How does a small helical protein grip a surface that is partly oily and partly charged? The site here, on an N-acetyltransferase domain-containing protein from Priestia koreensis, sets aromatic and aliphatic side chains beside a cluster of glutamates. A binder has to cover the former without stripping water from the latter and leaving them unpartnered.

Target sequence: MLQIEPVSLPTVKQAKDLIYEGFLDYFPSIDESLNPDLHNILRAYEDTGSLFLIGKIGDELVCTGAFLRETADTARICRMSVAHRYRKNGYAKQMVHALETQIKVLKYKRIVIETTKEWIKPIRLYESLGYTIVGRNVEEVHFEKVL

Starting binder, 83 residues: MTPEERIRARVERKAEWYKKNGGLVGVRRAMRSAYRRIIRLYMLYRESTDPEERERLLRQIRGLKRRFRFLVRVEQRLEELYQ

Every structure and every effect on binding described here is computed, not measured. The binder meets the target with its second and third helices. All replacements are in the binder, and each variant is compared with the baseline, the best design up to that point.

## Positions 35, 65 and 68

Problem: Binder Y35, K65 and F68 all touch target L34, and also reach target N35, D31 and P36, respectively. What do Y35M, K65H and F68A do?

Solution: Computed binding goes down. All three still touch L34, but the hydrogen bond to N35, the salt bridge to D31 and position 68's contact with P36 disappear. Any of these losses could contribute.

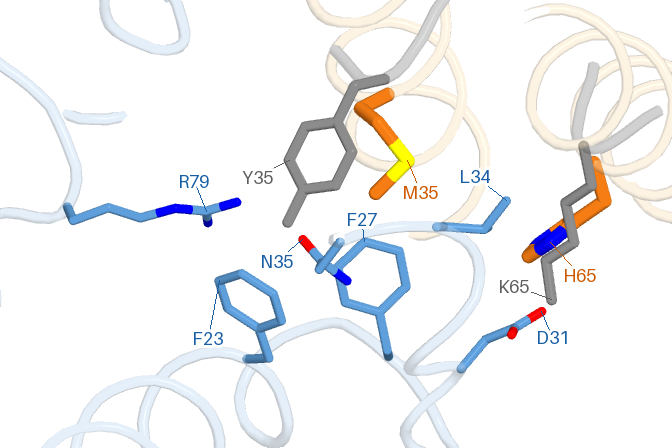
Y35M and K65H near target D31, L34 and N35, with old side chains gray, new ones orange and target residues blue. Throughout, dashed lines are the polar contacts of just the one model drawn; the text follows the consensus of the predictions, so the two can differ.

## Positions 25, 42 and 69

Problem: Binder V25 touches target E70, Y42 lies against target F27 and P28, and R69 meets target S33. How do V25L, Y42Q and R69N fare?

Solution: The calculation strongly disfavors them and cannot place the binder reliably. Losing the ring at 42 is one possible cause.

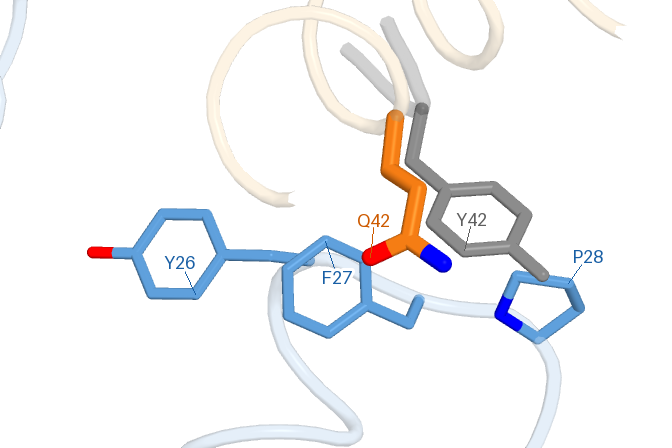
Y42Q beside target Y26, F27 and P28.

## Positions 33, 36 and 46

Problem: Binder S33 grazes target E140, R36 hydrogen-bonds to target T116 and the E114 backbone, and R46 bonds to the target's D25 backbone. What follows from S33Y, R36N and R46I?

Solution: The variant is predicted to bind worse. The tyrosine reaches target N137 and E139, the asparagine bonds to E140, and the isoleucine touches Y26. These contacts apparently cannot make up for the arginines' hydrogen bonds.

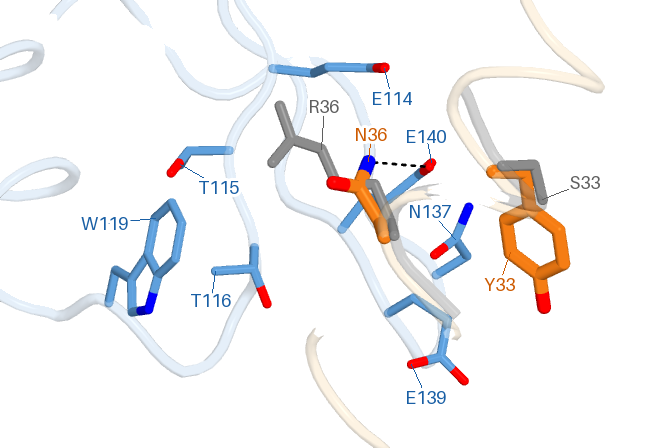
R36N and S33Y near target E114, T116, N137, E139 and E140.

## Positions 35 and 40

Problem: Binder Y35 hydrogen-bonds to target N35, and R40 pairs with target E118. Do Y35N and R40H matter?

Solution: Computed binding is essentially unchanged, so the baseline stays. The asparagine bonds to the target's L34 backbone, while the histidine bonds to E118 and touches E139. One set of polar contacts seems to substitute for another.

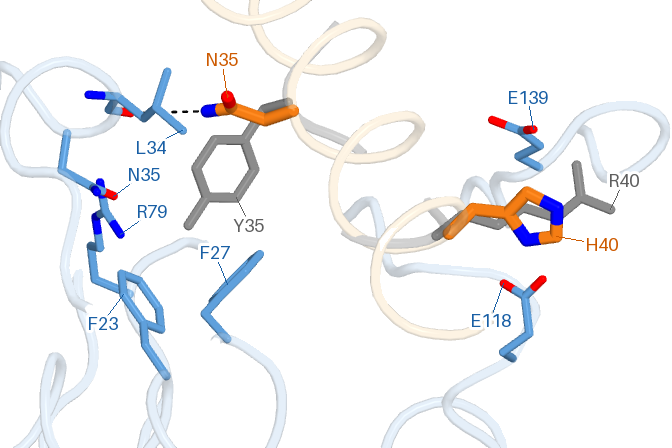
R40H and Y35N near target L34, N35, E118 and E139.

## Positions 32, 36 and 72

Problem: Binder R32 forms salt bridges with target E70 and E114, R36 lies along target E114 and T115, and V72 brushes target P36. What about R32W, R36H and V72W?

Solution: They are predicted to destabilize the complex severely, and no dependable arrangement emerges. Lost charge pairing and added bulk are both plausible reasons.

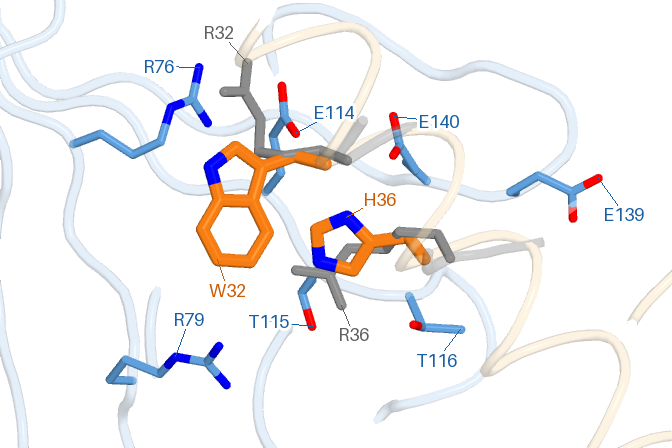
R36H and R32W near target R76, E114, T115 and E140.

## Positions 33 and 42

Problem: Binder S33 sits at the fringe by target E140, while Y42 covers target F27 and P28. What happens with S33N and Y42I?

Solution: The modelled interface deteriorates sharply. Position 33 stays marginal, and the isoleucine keeps F27 but loses P28. A branched side chain may be a poor substitute for a flat ring against proline.

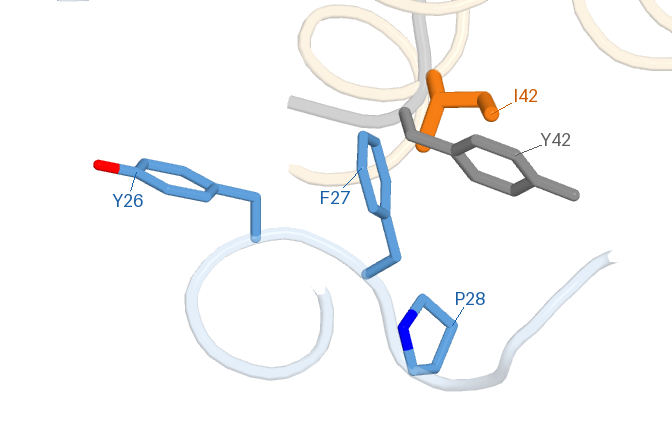
Y42I beside target Y26, F27 and P28.

## Positions 36 and 37

Problem: Binder R36 bonds to target T116 and the E114 backbone, and R37 pairs with target E139. What is the effect of R36K and R37E?

Solution: Predicted binding drops. The lysine forms a salt bridge with E114 but lacks the earlier hydrogen bonds, and binder R40 loses its bridge to E118. The new glutamate sits near E139 and probably repels it.

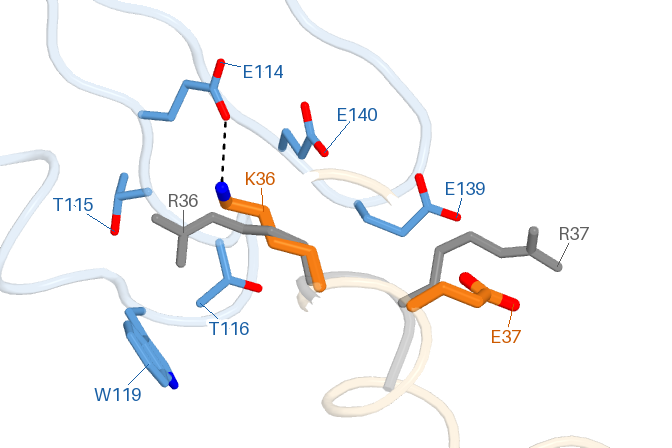
R36K and R37E near target E114, T116, E139 and E140.

## Positions 35 and 39

Problem: Binder Y35 touches target L34 and bonds to N35, while I39 contacts target F27 and W119. Where do Y35F and I39A lead?

Solution: The modelled interface improves, and both replacements enter the baseline. The phenylalanine nestles against target F23, F27 and L34, and the alanine keeps only F27. Shedding the hydroxyl may let the ring settle into this oily patch, perhaps helped by a smaller neighbor.

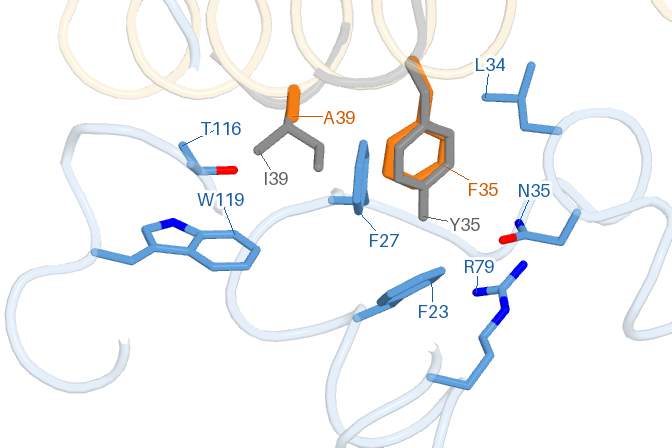
Y35F and I39A near target F23, F27, L34 and W119.

## Positions 39 and 68

Problem: Binder A39 touches target F27, and F68 rests on target L34 and P36. What changes with A39L and F68Y?

Solution: The calculation has no clear preference, and neither is kept. The leucine adds target Y26, T116 and W119, and the tyrosine adds a bond to the L34 backbone. The extra contacts do not explain the flat result.

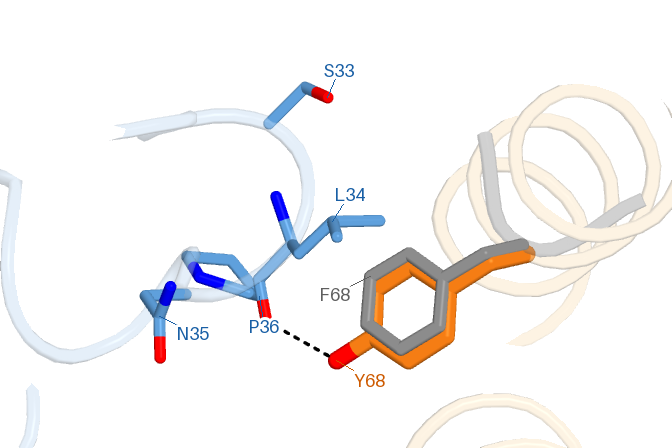
F68Y beside target S33, L34, N35 and P36.

## Positions 33 and 46

Problem: Binder S33 hardly reaches target E140, and R46 bonds to the target's D25 backbone. How do S33A and R46E compare?

Solution: This pair is predicted to destabilize the complex. The alanine remains peripheral, and the glutamate only skims target P28. Its carboxylate cannot donate a hydrogen bond to a backbone carbonyl, a likely source of the loss.

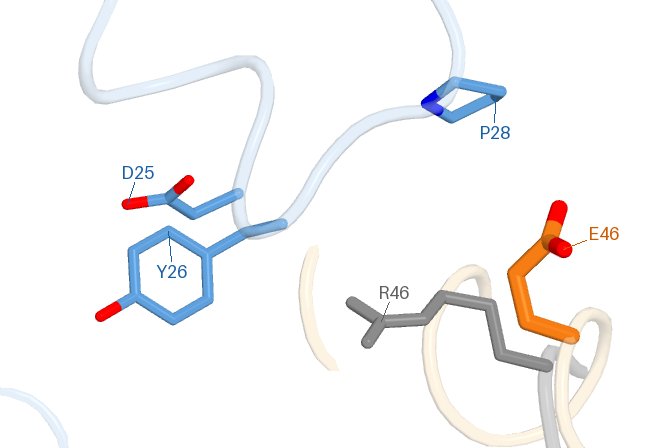
R46E near target D25, Y26 and P28.

## Positions 32, 42 and 69

Problem: Binder R32 bridges target E70 and E114, Y42 covers target F27 and P28, and R69 touches target S33. What comes of R32A, Y42F and R69K?

Solution: Computed binding falls steeply. The phenylalanine preserves the ring contacts, the lysine scarcely reaches S33, and the alanine abandons both salt bridges. That makes R32A the leading suspect, even though binder R29 steps in to pair with E114.

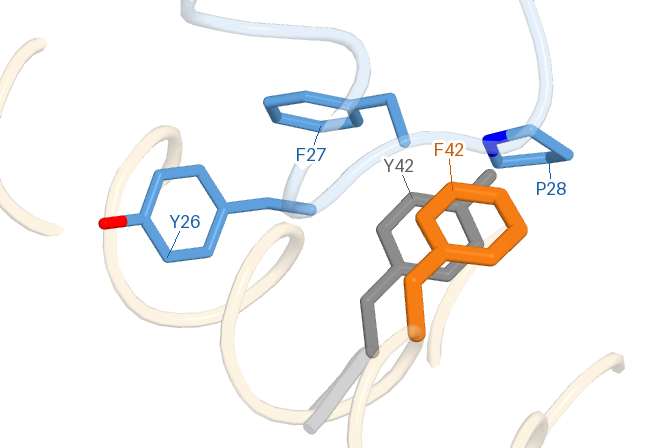
Y42F beside target Y26, F27 and P28.

## Positions 46 and 68

Problem: Binder R46 bonds to the target's D25 backbone, and F68 spans target L34 and P36. What do R46E and F68N bring?

Solution: The variant is predicted to bind much worse. The glutamate makes no lasting contact, the asparagine loses P36, and binder R32 parts from target E70. The fall exceeds that of the previous R46E variant, suggesting that the ring at 68 matters too.

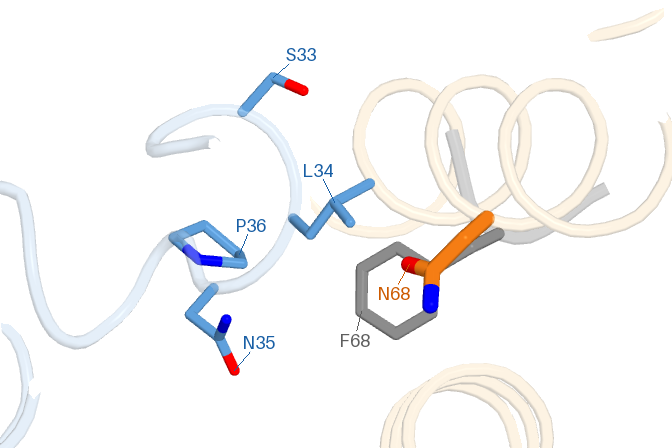
F68N beside target S33, L34, N35 and P36.

## Positions 36, 37 and 38

Problem: Binder R36 engages target E114 through T116, R37 touches target E139, and I38 meets target L34. What is the verdict on R36Q, R37A and I38V?

Solution: They are heavily disfavored by the calculation, leaving the binder's placement uncertain. Shortening three consecutive side chains may remove too much contact surface.

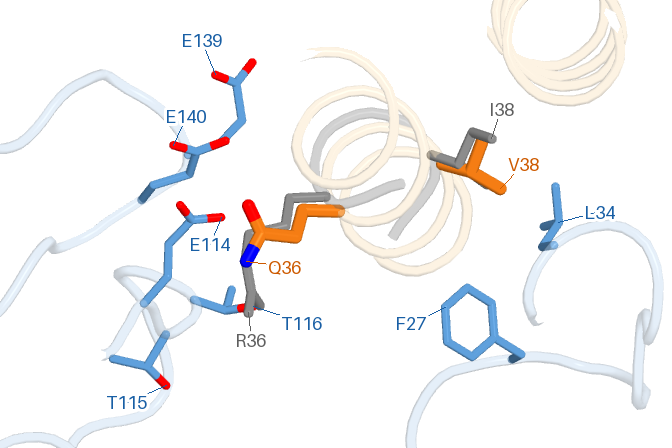
R36Q and I38V, laid onto the baseline's pose, near target L34, E114 and T116.

## Positions 33, 37 and 43

Problem: Binder S33, R37 and M43 lie by target E140, E139 and E118, respectively. How does the complex respond to S33M, R37M and M43Q?

Solution: Computed binding goes down greatly, with no trustworthy structure to inspect. Removing a positive charge beside the glutamates may contribute.

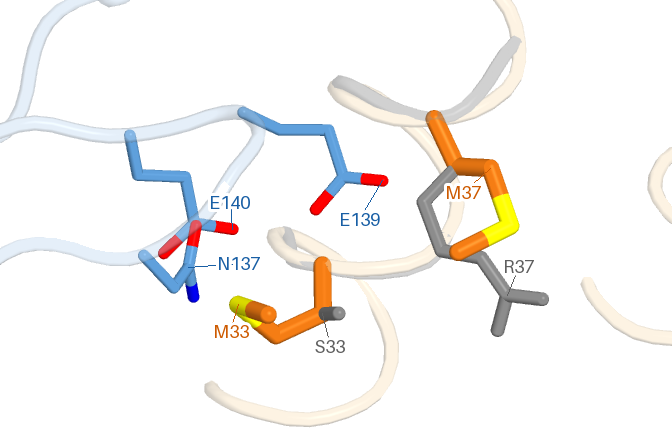
R37M and S33M, laid onto the baseline's pose, near target N137, E139 and E140.

## Positions 18, 35 and 75

Problem: Binder F35 sits among target F23, F27 and L34, while Y18 and E75 make no regular contact. What results from Y18F, F35R and E75K?

Solution: The modelled interface deteriorates. Positions 18 and 75 remain uninvolved. The arginine bonds to the L34 backbone but leaves both target phenylalanines and approaches the positive target R79, which probably accounts for the decline.

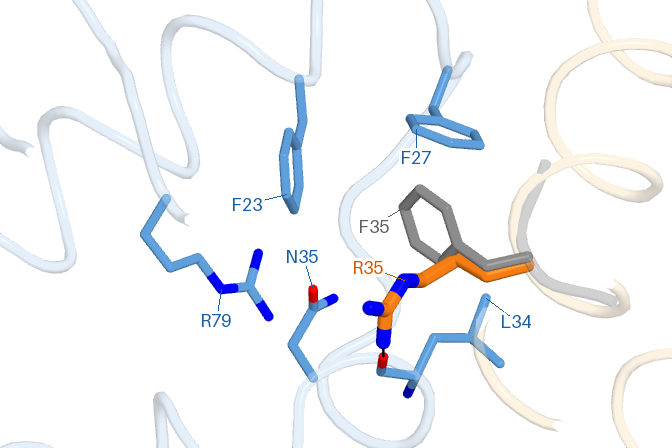
F35R near target F23, F27, L34 and R79.

## Positions 36, 42 and 65

Problem: Binder R36 bonds to target E114 and T116, Y42 covers target F27 and P28, and K65 pairs with target D31. What about R36N, Y42I and K65R?

Solution: Predicted binding is far worse, and the model finds no convincing placement. R36N and Y42I each appeared in an earlier disfavored variant, so K65R need not be responsible.

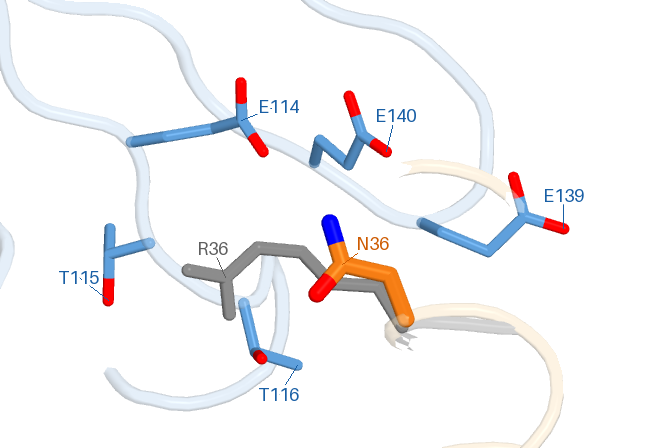
R36N, laid onto the baseline's pose, near target E114, T115, T116 and E140.

## Positions 36, 43 and 45

Problem: Binder R36 lies along target E114 through T116, M43 touches target E118, and Y45 has no stable partner. What do R36Y, M43A and Y45W do?

Solution: They are predicted to stabilize the complex, and all join the baseline. The tyrosine keeps the bond to the E114 backbone and lies against E114, T115, T116 and E140, while binder R29 takes up a salt bridge to E114. The alanine still touches E118, and the tryptophan reaches target P28. Broader ring contact may explain the gain, though no single replacement can be credited.

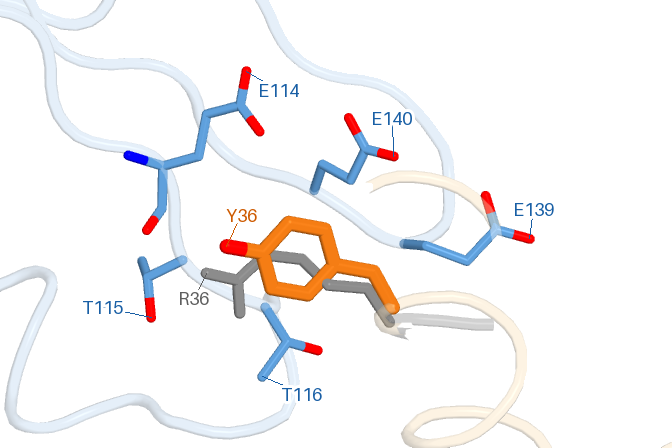
R36Y near target E114, T115, T116 and E140.

## Positions 35 and 37

Problem: Binder F35 contacts target F23, F27 and L34, and R37 now only brushes target E139. How do F35M and R37I fare?

Solution: Computed binding plunges, and the binder cannot be positioned with confidence. Methionine may fill the oily patch less well than a ring, and the arginine's charge may matter even at a distance.

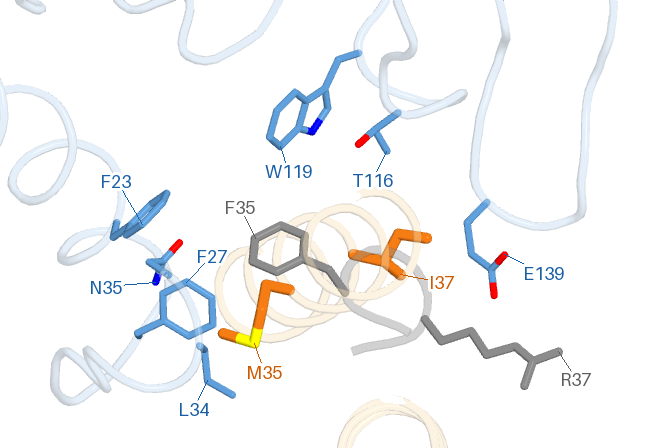
F35M and R37I near target F23, F27, L34 and E139.

## What this target wants

The best design carries Y35F, R36Y, I39A, M43A and Y45W. It has a confidently modelled interface and is predicted to bind better than the start.

Final sequence: MTPEERIRARVERKAEWYKKNGGLVGVRRAMRSAFYRIARLYALWRESTDPEERERLLRQIRGLKRRFRFLVRVEQRLEELYQ

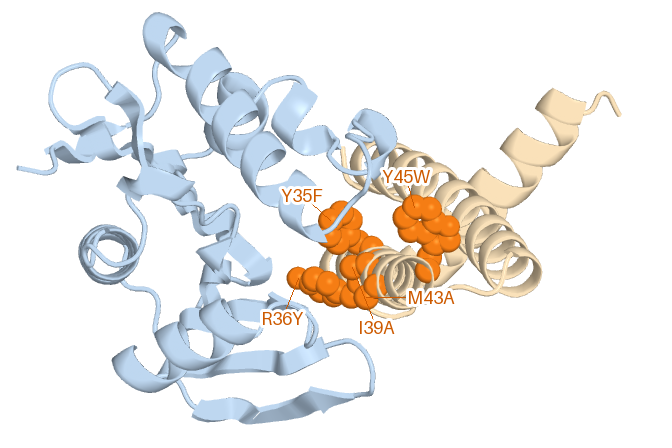
The final complex, with the target pale blue, the binder pale orange and the replaced side chains as orange spheres.

On the oily side, the predictions favor rings: phenylalanine at binder position 35 against target F23, F27 and L34, tyrosine at 42 over F27 and P28, and phenylalanine or tyrosine at 68 over L34 and P36. Tryptophan at 45 extends that cover, and alanine appears sufficient at 39 and 43.

On the polar side, they favor keeping binder R32 between target E70 and E114, R37 near E139, and R46 donating a hydrogen bond to the backbone around D25 and Y26. Position 36 seems to need a side chain that can bond to the target's E114 backbone, as tyrosine and arginine do.

The calculations argue against negative charge at binder positions 37 and 46, arginine at 35, and giving up the rings at 42 and 68. Since every variant combines replacements, these preferences for individual positions remain inferences.